# Tuning an antibody Fv against nascent polypeptide-associated complex protein

A helical methionine, with two leucines close by, is the landmark of this site on the nascent polypeptide-associated complex protein from Sulfolobaceae. The starting antibody met that hydrophobic cluster with VH and the nearby strands with VL. All structures were modelled, and computation rather than measurement decided whether a change increased, reduced or maintained binding.

Target sequence: MKPKPSQFKNLERMLGLKTEQLDAVKVTIELKDKILIIENPTVIKMIAQGQEIYSVIGEAKEAQKEEPKVEIKDEDVKFVMEQTGKGEQEVKEALQKANGDIAKAILLLTGQET

Starting design: VH: QVKLVQSGAEVKKPGASVKVSCKASGYTSTNLVIAWVRQAPGQGLEWIGEILPSKGEANYAQKFQGRATMTADTSTSTVYMELSSLRSEDTAVYYCARIGILVSAYDVWGQGTTVTVSS VL: DIQMTQSPSSLSASVGDRVTITCQASQDVSKKFNWYQQKPGKAPKLLIYYAKALESGVPSRFSGSGSGTDYTFTISSLQPEDIATYYCQQLYGDDTTFGGGTKVEIK

Structure prediction before any mutation:
């Protein structure tokens, strides 16, 4: 015997949606020019008709984006070591300070860069 | 902003019916769910049920099944709660409240309607 | 139906005291849990929703916590204007239920 159809008795069924509170510790929103950080937020996931909506409740604080780090290539490190006579770690640090610029890194290591 | 304005106080005899109105004003939504809650003198809050006016669908607490009837007139943004076969125990303040879509909470309340059932 | 056991039924505290009110649901309500303040002759006012989220315009001395069956409401420093009855509510079940209320008074 098939059970009879039940009436909706739940608010979510009445509205045709599902909600779930996510146990989030932090939400980070990365904007083009800054970052918003919301600590200890209340985050609600809502699903309606196959669409997902995330509601984030809490006080946001602004942070600045960090500058991208330049990738230092092994061949550049080796070249600067050969040109300056300096050790690998010292050369890597100079290349990072010079933003990958080999000539500037050499000048830093030889005391000529300002 | 949504405001809920209820009809005035009612005095009824046992066995009669009462129909309380709740009109939404200001910004209104097609997905506005209205709940009905009562409070007897000196007592706590008791849920009666809820209605989705856009679909005319209602849910009732089991205690009120068969006695409470909720209806809506979307052209006037008004919902109604009718309670039949009144008894002295039905003496209470009757509130309507909006269920906020994103908060799952009663974020806007009507001012209350006092219903007194006495012989 | 989900039963709500709210404790205490009344309390008296001094201005500046920390006040704690608890509610226990008869089953897991998944933080679909709210707190209301009601002053005499007035409709209830929403304070806290989703167990811990503060409604707009509500002072930060009010807070909520909990999960599963156990929920707590706290006033960190009681003020004279906080004299009211407080109610918990669950919206998880098919029927919405309220706790029995906690009347808060100033000594």
């Amino acid at each position: 015997m098939k059970p009879k159809p039940s009436q909706f008795k739940n608010l979510e069924r009445m509205l045709g949606l599902k909600t779930e509170q996510l146990d989030a510790v932090k939400v980070t929103i990365e904007l083009k020019d800054k970052i918003l950080i919301i600590e200890n937020p209340t985050v609600i996931k809502m699903i309606a008709q196959g669409q997902e909506i995330y509601s984030v409740i809490g006080e946001a604080k602004e942070a600045q984006k960090e500058e991208p780090k330049v990738e230092i290539k092994d061949e550049d490190v080796k070249f600067v070591m050969e040109q300056t006579g300096k050790g690998e770690q010292e050369v890597k640090e100079a290349l990072q300070k010079a933003n990958g610029d080999i000539a500037k890194a050499i000048l830093l290591l030889t005391g000529q860069e300002t | 902003q949504v405001k809920l304005v209820q009809s005035g106080a009612e005095v009824k005899k046992p066995g009669a019916s009462v129909k309380v109105s709740c009109k939404a004003s200001g910004y209104t939504s097609t997905n506005l769910v209205i709940a009905w809650v009562r409070q007897a003198p000196g007592q706590g809050l008791e849920w009666i049920g809820e209605i989705l006016p856009s679909k005319g669908e209602a849910n009732y607490a089991q205690k009120f099944q068969g006695r409470a009837t909720m209806t809506a007139d979307t052209s006037t943004s008004t919902v109604y709660m009718e309670l039949s076969s009144l008894r002295s125990e039905d003496t209470a303040v009757y509130y309507c409240a909006r269920i906020g879509i994103l908060v799952s909470a009663y974020d806007v309340w009507g001012q209350g309607t006092t219903v007194t059932v006495s012989s | 139906d989900i039963q709500m056991t709210q404790s205490p039924s009344s309390l008296s505290a001094s201005v500046g005291d920390r006040v704690t009110i608890t509610c226990q649901a008869s089953q897991d309500v998944s933080k679909k849990f709210n707190w209301y303040q009601q002053k005499p002759g007035k409709a209830p006012k929403l304070l806290i929703y989703y167990a811990k989220a503060l409604e707009s315009g509500v002072p930060s001395r009010f807070s909520g916590s909990g999960s599963g069956t156990d929920y707590t409401f706290t006033i960190s420093s009681l003020q004279p204007e906080d004299i009211a009855t407080y109610y918990c509510q669950q919206l998880y079940g098919d029927d919405t239920t309220f706790g029995g209320g906690t009347k808060v008074e100033i000594k």

Numbering is sequential along each chain, not an antibody scheme. Binder residues are marked VH or VL, and unmarked residues belong to the target.

## 1. VH I51L/L52R

In CDR-H2, VH Leu52 rested on the target's Met14 and Leu15, while VH Ile51 only grazed Met14. The mutant was predicted to impair binding and was dropped. It could not be placed reliably, so its contacts are unknown. A charged arginine plausibly suited the hydrophobic patch poorly.

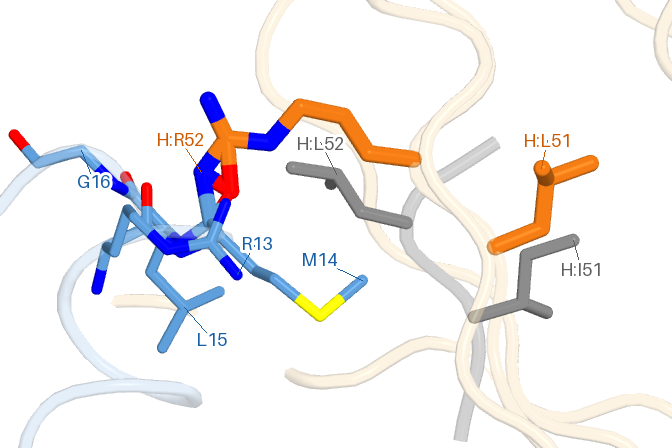
VH I51L/L52R near Met14 and Leu15, with old side chains gray, new ones orange and target residues blue. Only one of the repeated predictions is pictured each time, with dashes for its possible hydrogen bonds; the discussion ignores those that don't recur across predictions.

## 2. VH N31R/VL Y50W

VH Asn31 brushed Leu15, and VL Tyr50, in CDR-L2, lay against Gln21, Thr42 and Ile44. Predicted to improve binding, this pair became the working design.

VL Trp50 spread across Thr19, Glu20, Gln21 and Ile44, with a backbone hydrogen bond to Gln21. VH Arg31 stayed peripheral, so the broader ring is the likelier contributor, although neither substitution was tested alone.

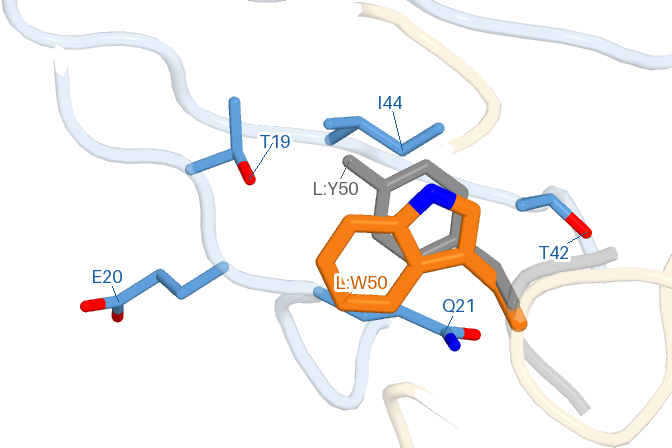
VL Y50W with Thr19, Glu20, Gln21, Thr42 and Ile44.

## 3. VH N59H/VL D94W

VH Asn59 and VL Asp94 both contacted Asn10, the aspartate also hydrogen-bonding to its backbone. The mutant scored below the working design. VH His59 kept its partner, but VL Trp94 turned to Phe8 and Arg13, and VL Tyr92 left Lys9. The new packing may not have repaid the lost hold on this loop.

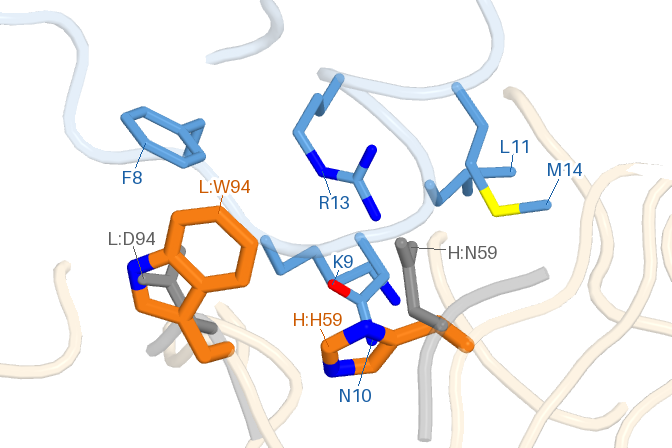
VH N59H/VL D94W near Phe8, Asn10 and Arg13.

## 4. VH E50M/N59M/VL A53S

VH Glu50 lay against Leu11 and Met14, VH Asn59 against Asn10, and VL Ala53 against Thr42. Together the substitutions were predicted to be harmful.

VH Met59 reached Met14 and VL Ser53 hydrogen-bonded to Thr42, but VH Met50 only skimmed the helix, and VL Lys32 and VL Trp50 both lost contacts with Thr19. Those losses probably outweighed the gains.

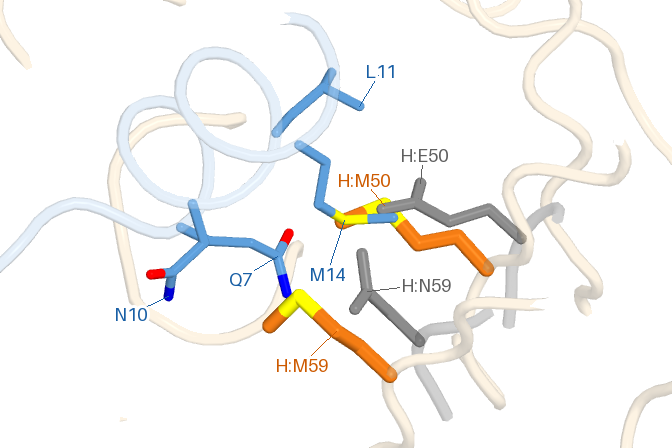
VH E50M/N59M near Asn10, Leu11 and Met14.

## 5. VH L102V/VL K32R

VH Leu102 touched Ile44 and Ser55. VL Lys32 formed a salt bridge with Glu12 and a hydrogen bond to the Thr19 backbone. The change was predicted to be neutral and was not kept.

VL Arg32 preserved both interactions and added a hydrogen bond to Thr19, while the shorter VH Val102 lost Ser55. Either positive side chain seemed able to link the target's helix and strand.

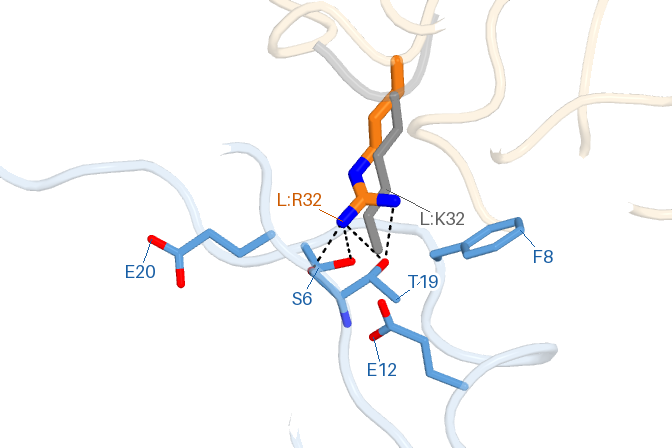
VL K32R beside Glu12 and Thr19.

## 6. VH L52Y/VL G93D

VH Leu52 sat on Met14 and Leu15, whereas VL Gly93 scarcely reached Lys9. Replacing both was predicted to weaken binding. VH Tyr52 hydrogen-bonded to the Leu11 backbone but left Leu15, and VH Glu50 and VH Ile99 lost helix contacts. VL Asp93 remained marginal. The larger ring may have disturbed the fit of its neighbours.

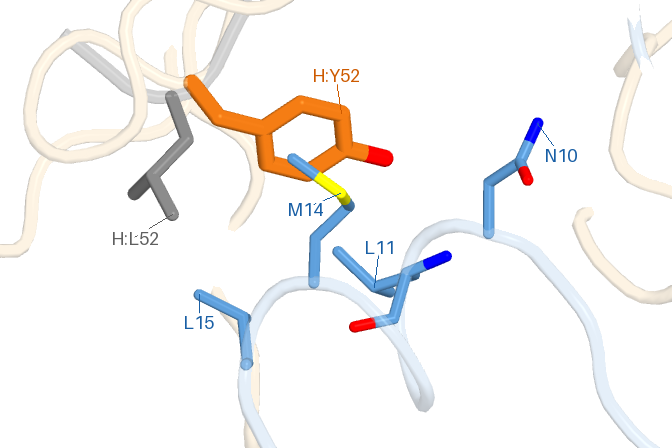
VH L52Y with Leu11, Met14 and Leu15.

## 7. VH N59G/VL Y92E

VH Asn59 leaned on Asn10 and VL Tyr92 on Lys9. This mutant was predicted to be deleterious. The antibody shifted, and CDR-L3 gained backbone hydrogen bonds to Asn10 and a salt bridge to Lys9. VH, however, lost contacts with Met14, Leu17 and Ile44, which suggests a poor trade of hydrophobic packing for polar bonds.

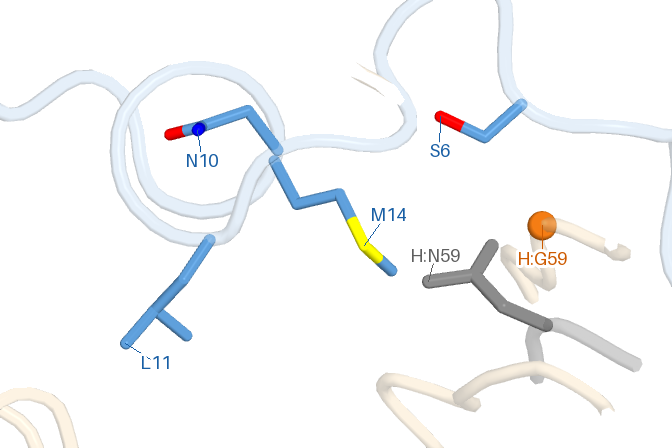
VH N59G near Ser6 and Asn10.

## 8. VH E57Y/A58F/VL L91W

VH Glu57 touched Met14, while VH Ala58 and VL Leu91 had no lasting target partner. The substitutions were predicted to strengthen binding, and all were carried forward.

VH Tyr57 now touched both Phe8 and Met14. VH Phe58 lay along Ser6 and Gln7, its backbone hydrogen-bonded to those of Ser6 and Phe8. VH Gln65 bonded to Gln7, and VL Trp91 met Glu12. Engaging the target's N-terminal loop probably helped, though the credit cannot be divided.

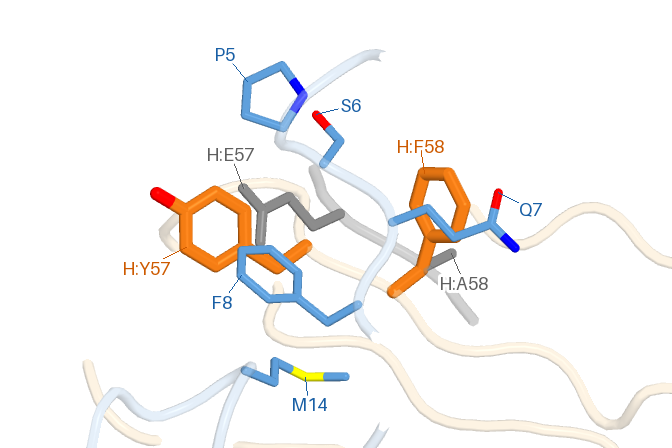
VH E57Y/A58F with Ser6, Gln7, Phe8 and Met14.

## 9. VH R31Y/F58Q/VL K52L

VH Arg31 grazed Leu15, and VH Phe58 paired with the N-terminal loop. VL Lys52 touched Thr42 and hydrogen-bonded to the Pro41 backbone. The mutant scored far below the working design.

In a shifted pose, VH Gln58 lost the backbone pairing, while VH Tyr31 found Gln49 and VL Leu52 lay on Thr42 and Ile57. Release of the loop is a plausible cause, since even backbone bonds can depend on a side chain for positioning.

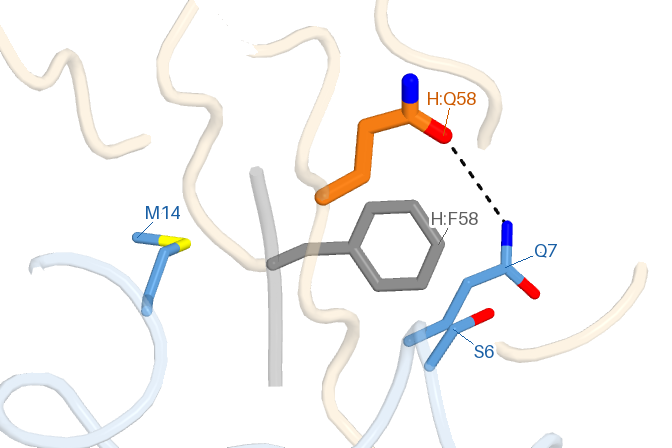
VH F58Q near Ser6, Gln7 and Met14.

## 10. VH G56S/N59R/VL W91H

VH Gly56 brushed Ser6, VH Asn59 now rested on Phe8, and VL Trp91 touched Glu12. These substitutions were predicted to be harmless but were not adopted.

VH Ser56 paired its backbone with that of Ser6, and VH Arg59 bonded to the Lys9 backbone while touching Leu11 and Met14. VL His91 left Glu12, and VH Glu50 and VH Leu52 lost helix contacts. Gains and losses apparently cancelled.

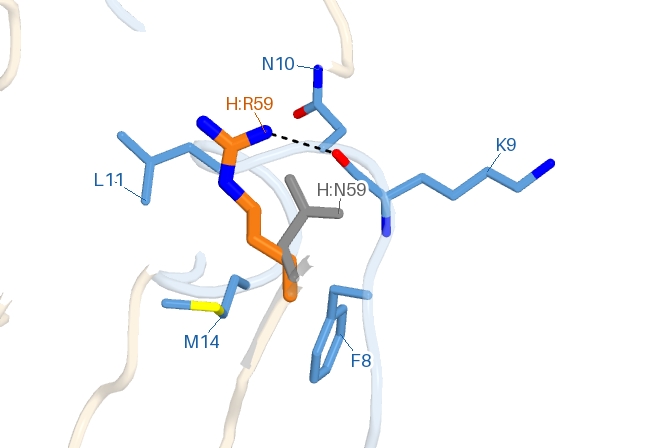
VH N59R with Phe8, Lys9, Leu11 and Met14.

## 11. VH F58L/VL K52R/G93F

VH Phe58 held the stretch from Ser6 to Phe8, VL Lys52 contacted Pro41 and Thr42, and VL Gly93 skimmed Asn10. The combination was predicted to impair binding severely.

The pose moved and VH Leu58 disengaged, while VL Arg52 bonded to the Asn40 backbone and VL Phe93 reached Pro3. As in mutant 9, losing the ring may have freed the loop, but both mutants also replaced VL Lys52.

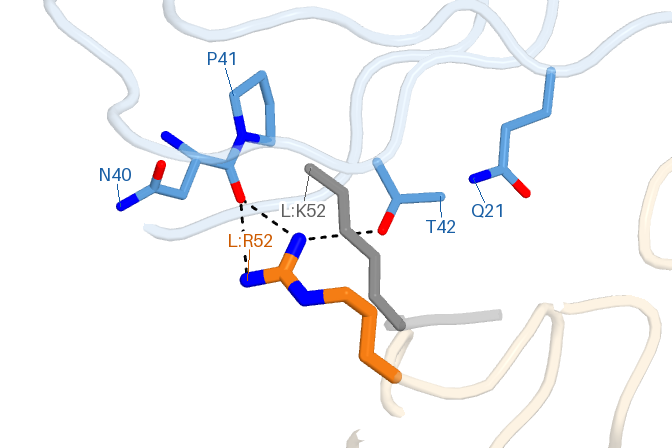
VL K52R near Asn40, Pro41 and Thr42.

## 12. VH R31G/L52F

VH Arg31 lay at the edge of Leu15, and VH Leu52 covered Met14 and Leu15. This pair was predicted to be harmful. VH Phe52 kept the same partners, VH Gly31 had none, and VH Glu50 lost Leu11, though contacts appeared elsewhere. The contacts do not clearly explain the result.

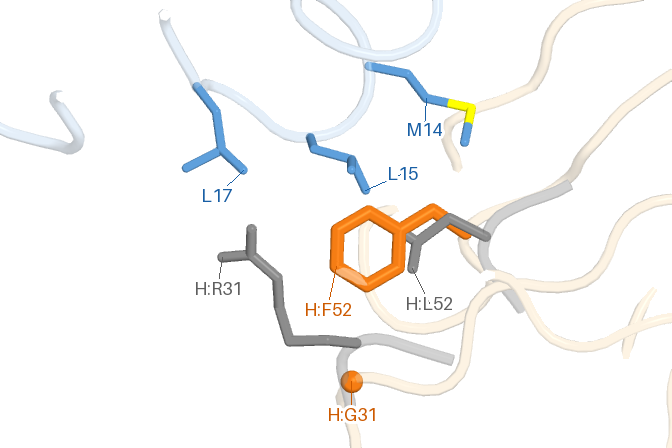
VH R31G/L52F with Met14, Leu15 and Leu17.

## 13. VL G93S/D94G

In CDR-L3, VL Gly93 grazed Asn10 and VL Asp94 lay against Lys9. The mutant scored about level with the working design, which stayed unchanged. VL Gly94 made a backbone hydrogen bond with Lys9, and VH Phe58 moved its backbone pairing to Gln7. The aspartate seemed dispensable when the loop was held in other ways.

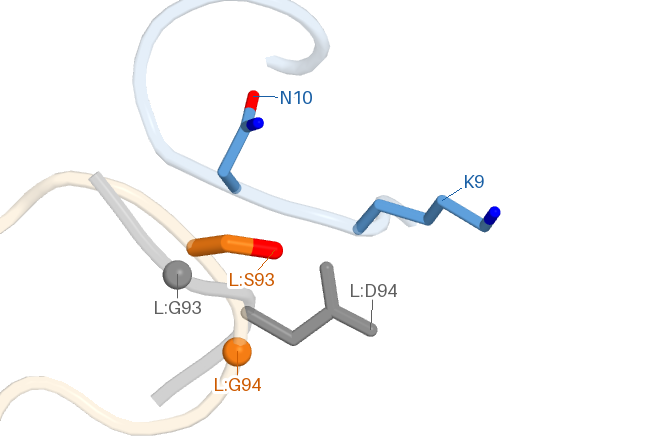
VL G93S/D94G beside Lys9 and Asn10.

## 14. VH Y57K/VL W50V

VH Tyr57 spanned Phe8 and Met14, while VL Trp50 covered Thr19 to Gln21 and Ile44. Exchanging both rings was predicted to weaken binding greatly.

VH Lys57 kept its partners and bonded to the Met14 backbone. VL Val50 reached Thr42 but lost Thr19, Glu20 and the hydrogen bond to Gln21. Valine was probably too small for this surface, though the lysine may also have been costly.

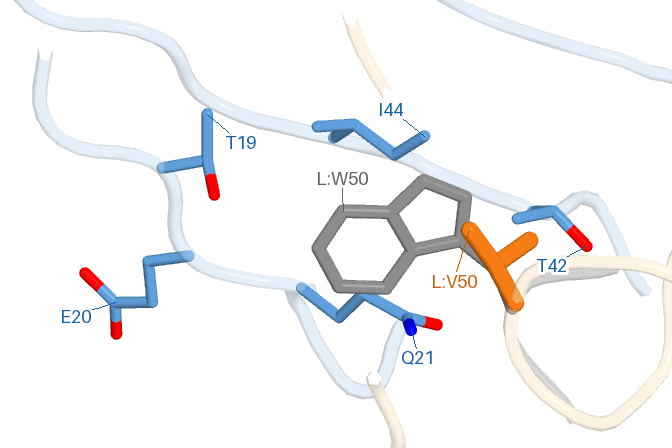
VL W50V with Thr19, Glu20, Gln21, Thr42 and Ile44.

## 15. VH I51E/VL K52S

VH Ile51 hardly met Met14, whereas VL Lys52 bonded to the Pro41 backbone and touched Thr42. The pair was predicted to be deleterious. VL Ser52 lost that bond, perhaps for lack of reach. VH Glu51 stayed peripheral, but its charge may have unsettled CDR-H2, as neighbouring VH Leu52 left Met14.

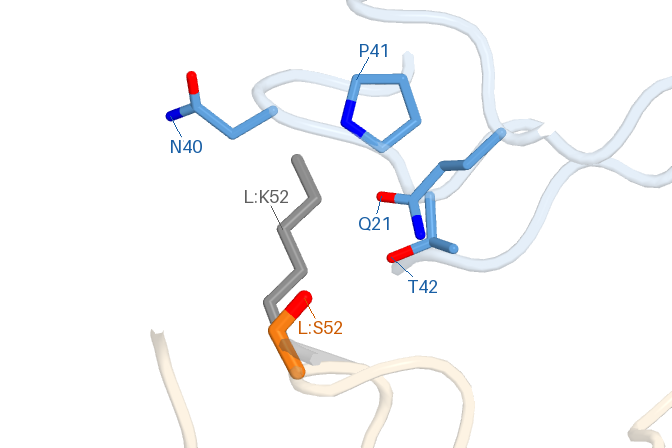
VL K52S near Gln21, Pro41 and Thr42.

## 16. VH V33T/Y57D

VH Val33 lightly touched Leu11 and Leu15, and VH Tyr57 lay on Phe8 and Met14. This mutant was predicted to be very harmful. VH Thr33 settled against Leu15, but VH Asp57 lost Met14 and VH Asn59 lost Phe8. A short, charged side chain was probably a poor partner for these hydrophobic residues.

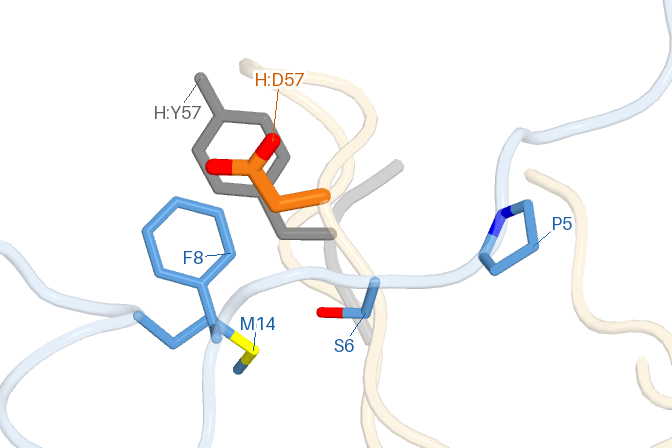
VH Y57D with Phe8 and Met14.

## 17. VH S104M/VL A53P

VH Ser104, in CDR-H3, made no consistent contact, and VL Ala53 touched Thr42. The mutant scored above the working design and replaced it.

VH Met104 reached Leu11 and Leu17, and VL Pro53 touched Ile57 as well as Thr42. Although a few contacts lapsed elsewhere, both substitutions added nonpolar packing, and either or both may explain the gain.

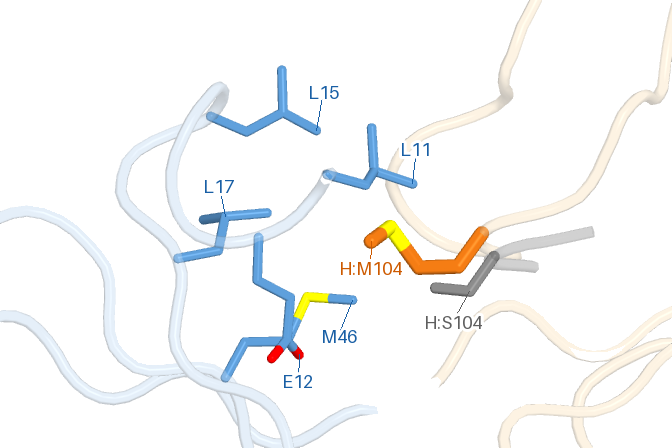
VH S104M near Leu11, Leu15 and Leu17.

## 18. VH T28I/A105G

Neither VH Thr28 nor VH Ala105 had a regular target partner. The pair was predicted to be neutral and was not kept. VH Leu102 picked up Met46, but the new residues stayed out of contact, which probably explains the lack of effect.

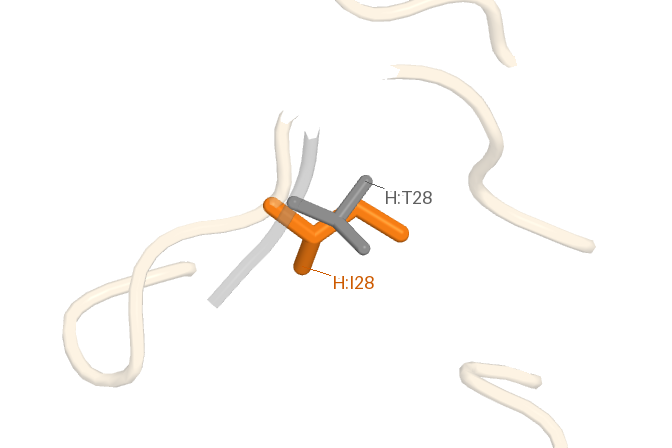
VH T28I, with no target residue near enough to draw.

## The final design

Mutant 17 was the best overall, carrying VH N31R/E57Y/A58F/S104M and VL Y50W/A53P/L91W. It scored far above the start, with moderate confidence in its predicted interface.

Final sequence: VH: QVKLVQSGAEVKKPGASVKVSCKASGYTSTRLVIAWVRQAPGQGLEWIGEILPSKGYFNYAQKFQGRATMTADTSTSTVYMELSSLRSEDTAVYYCARIGILVMAYDVWGQGTTVTVSS VL: DIQMTQSPSSLSASVGDRVTITCQASQDVSKKFNWYQQKPGKAPKLLIYWAKPLESGVPSRFSGSGSGTDYTFTISSLQPEDIATYYCQQWYGDDTTFGGGTKVEIK

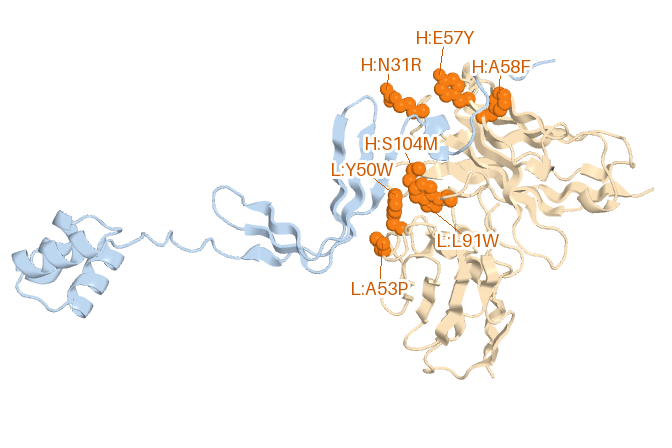
The final complex, with the target pale blue, the binder pale orange and side chains that differ from the start as orange spheres.

## What this target wants

On the helix, the predictions favor nonpolar cover for Leu11, Met14, Leu15 and adjoining Leu17, including leucine at VH 52 and methionine at VH 104. Toward the N-terminal loop they favor aromatics: tyrosine at VH 57 to span Phe8 and Met14, and phenylalanine at VH 58, where the backbones pair.

On the strands, they favor a broad tryptophan at VL 50 and a compact proline at VL 53. Lysine or arginine at VL 32 can complement Glu12, and lysine at VL 52 can reach the backbone around Asn40 and Pro41.

The predictions argue against charge at VH 57, loss of the rings at VH 58 or VL 50, bulkier residues at VH 52, and replacing VL Lys52. Extra hydrogen bonds brought no predicted gain in several mutants that gave up packing. Because the substitutions always came in groups, each single-position preference remains an inference.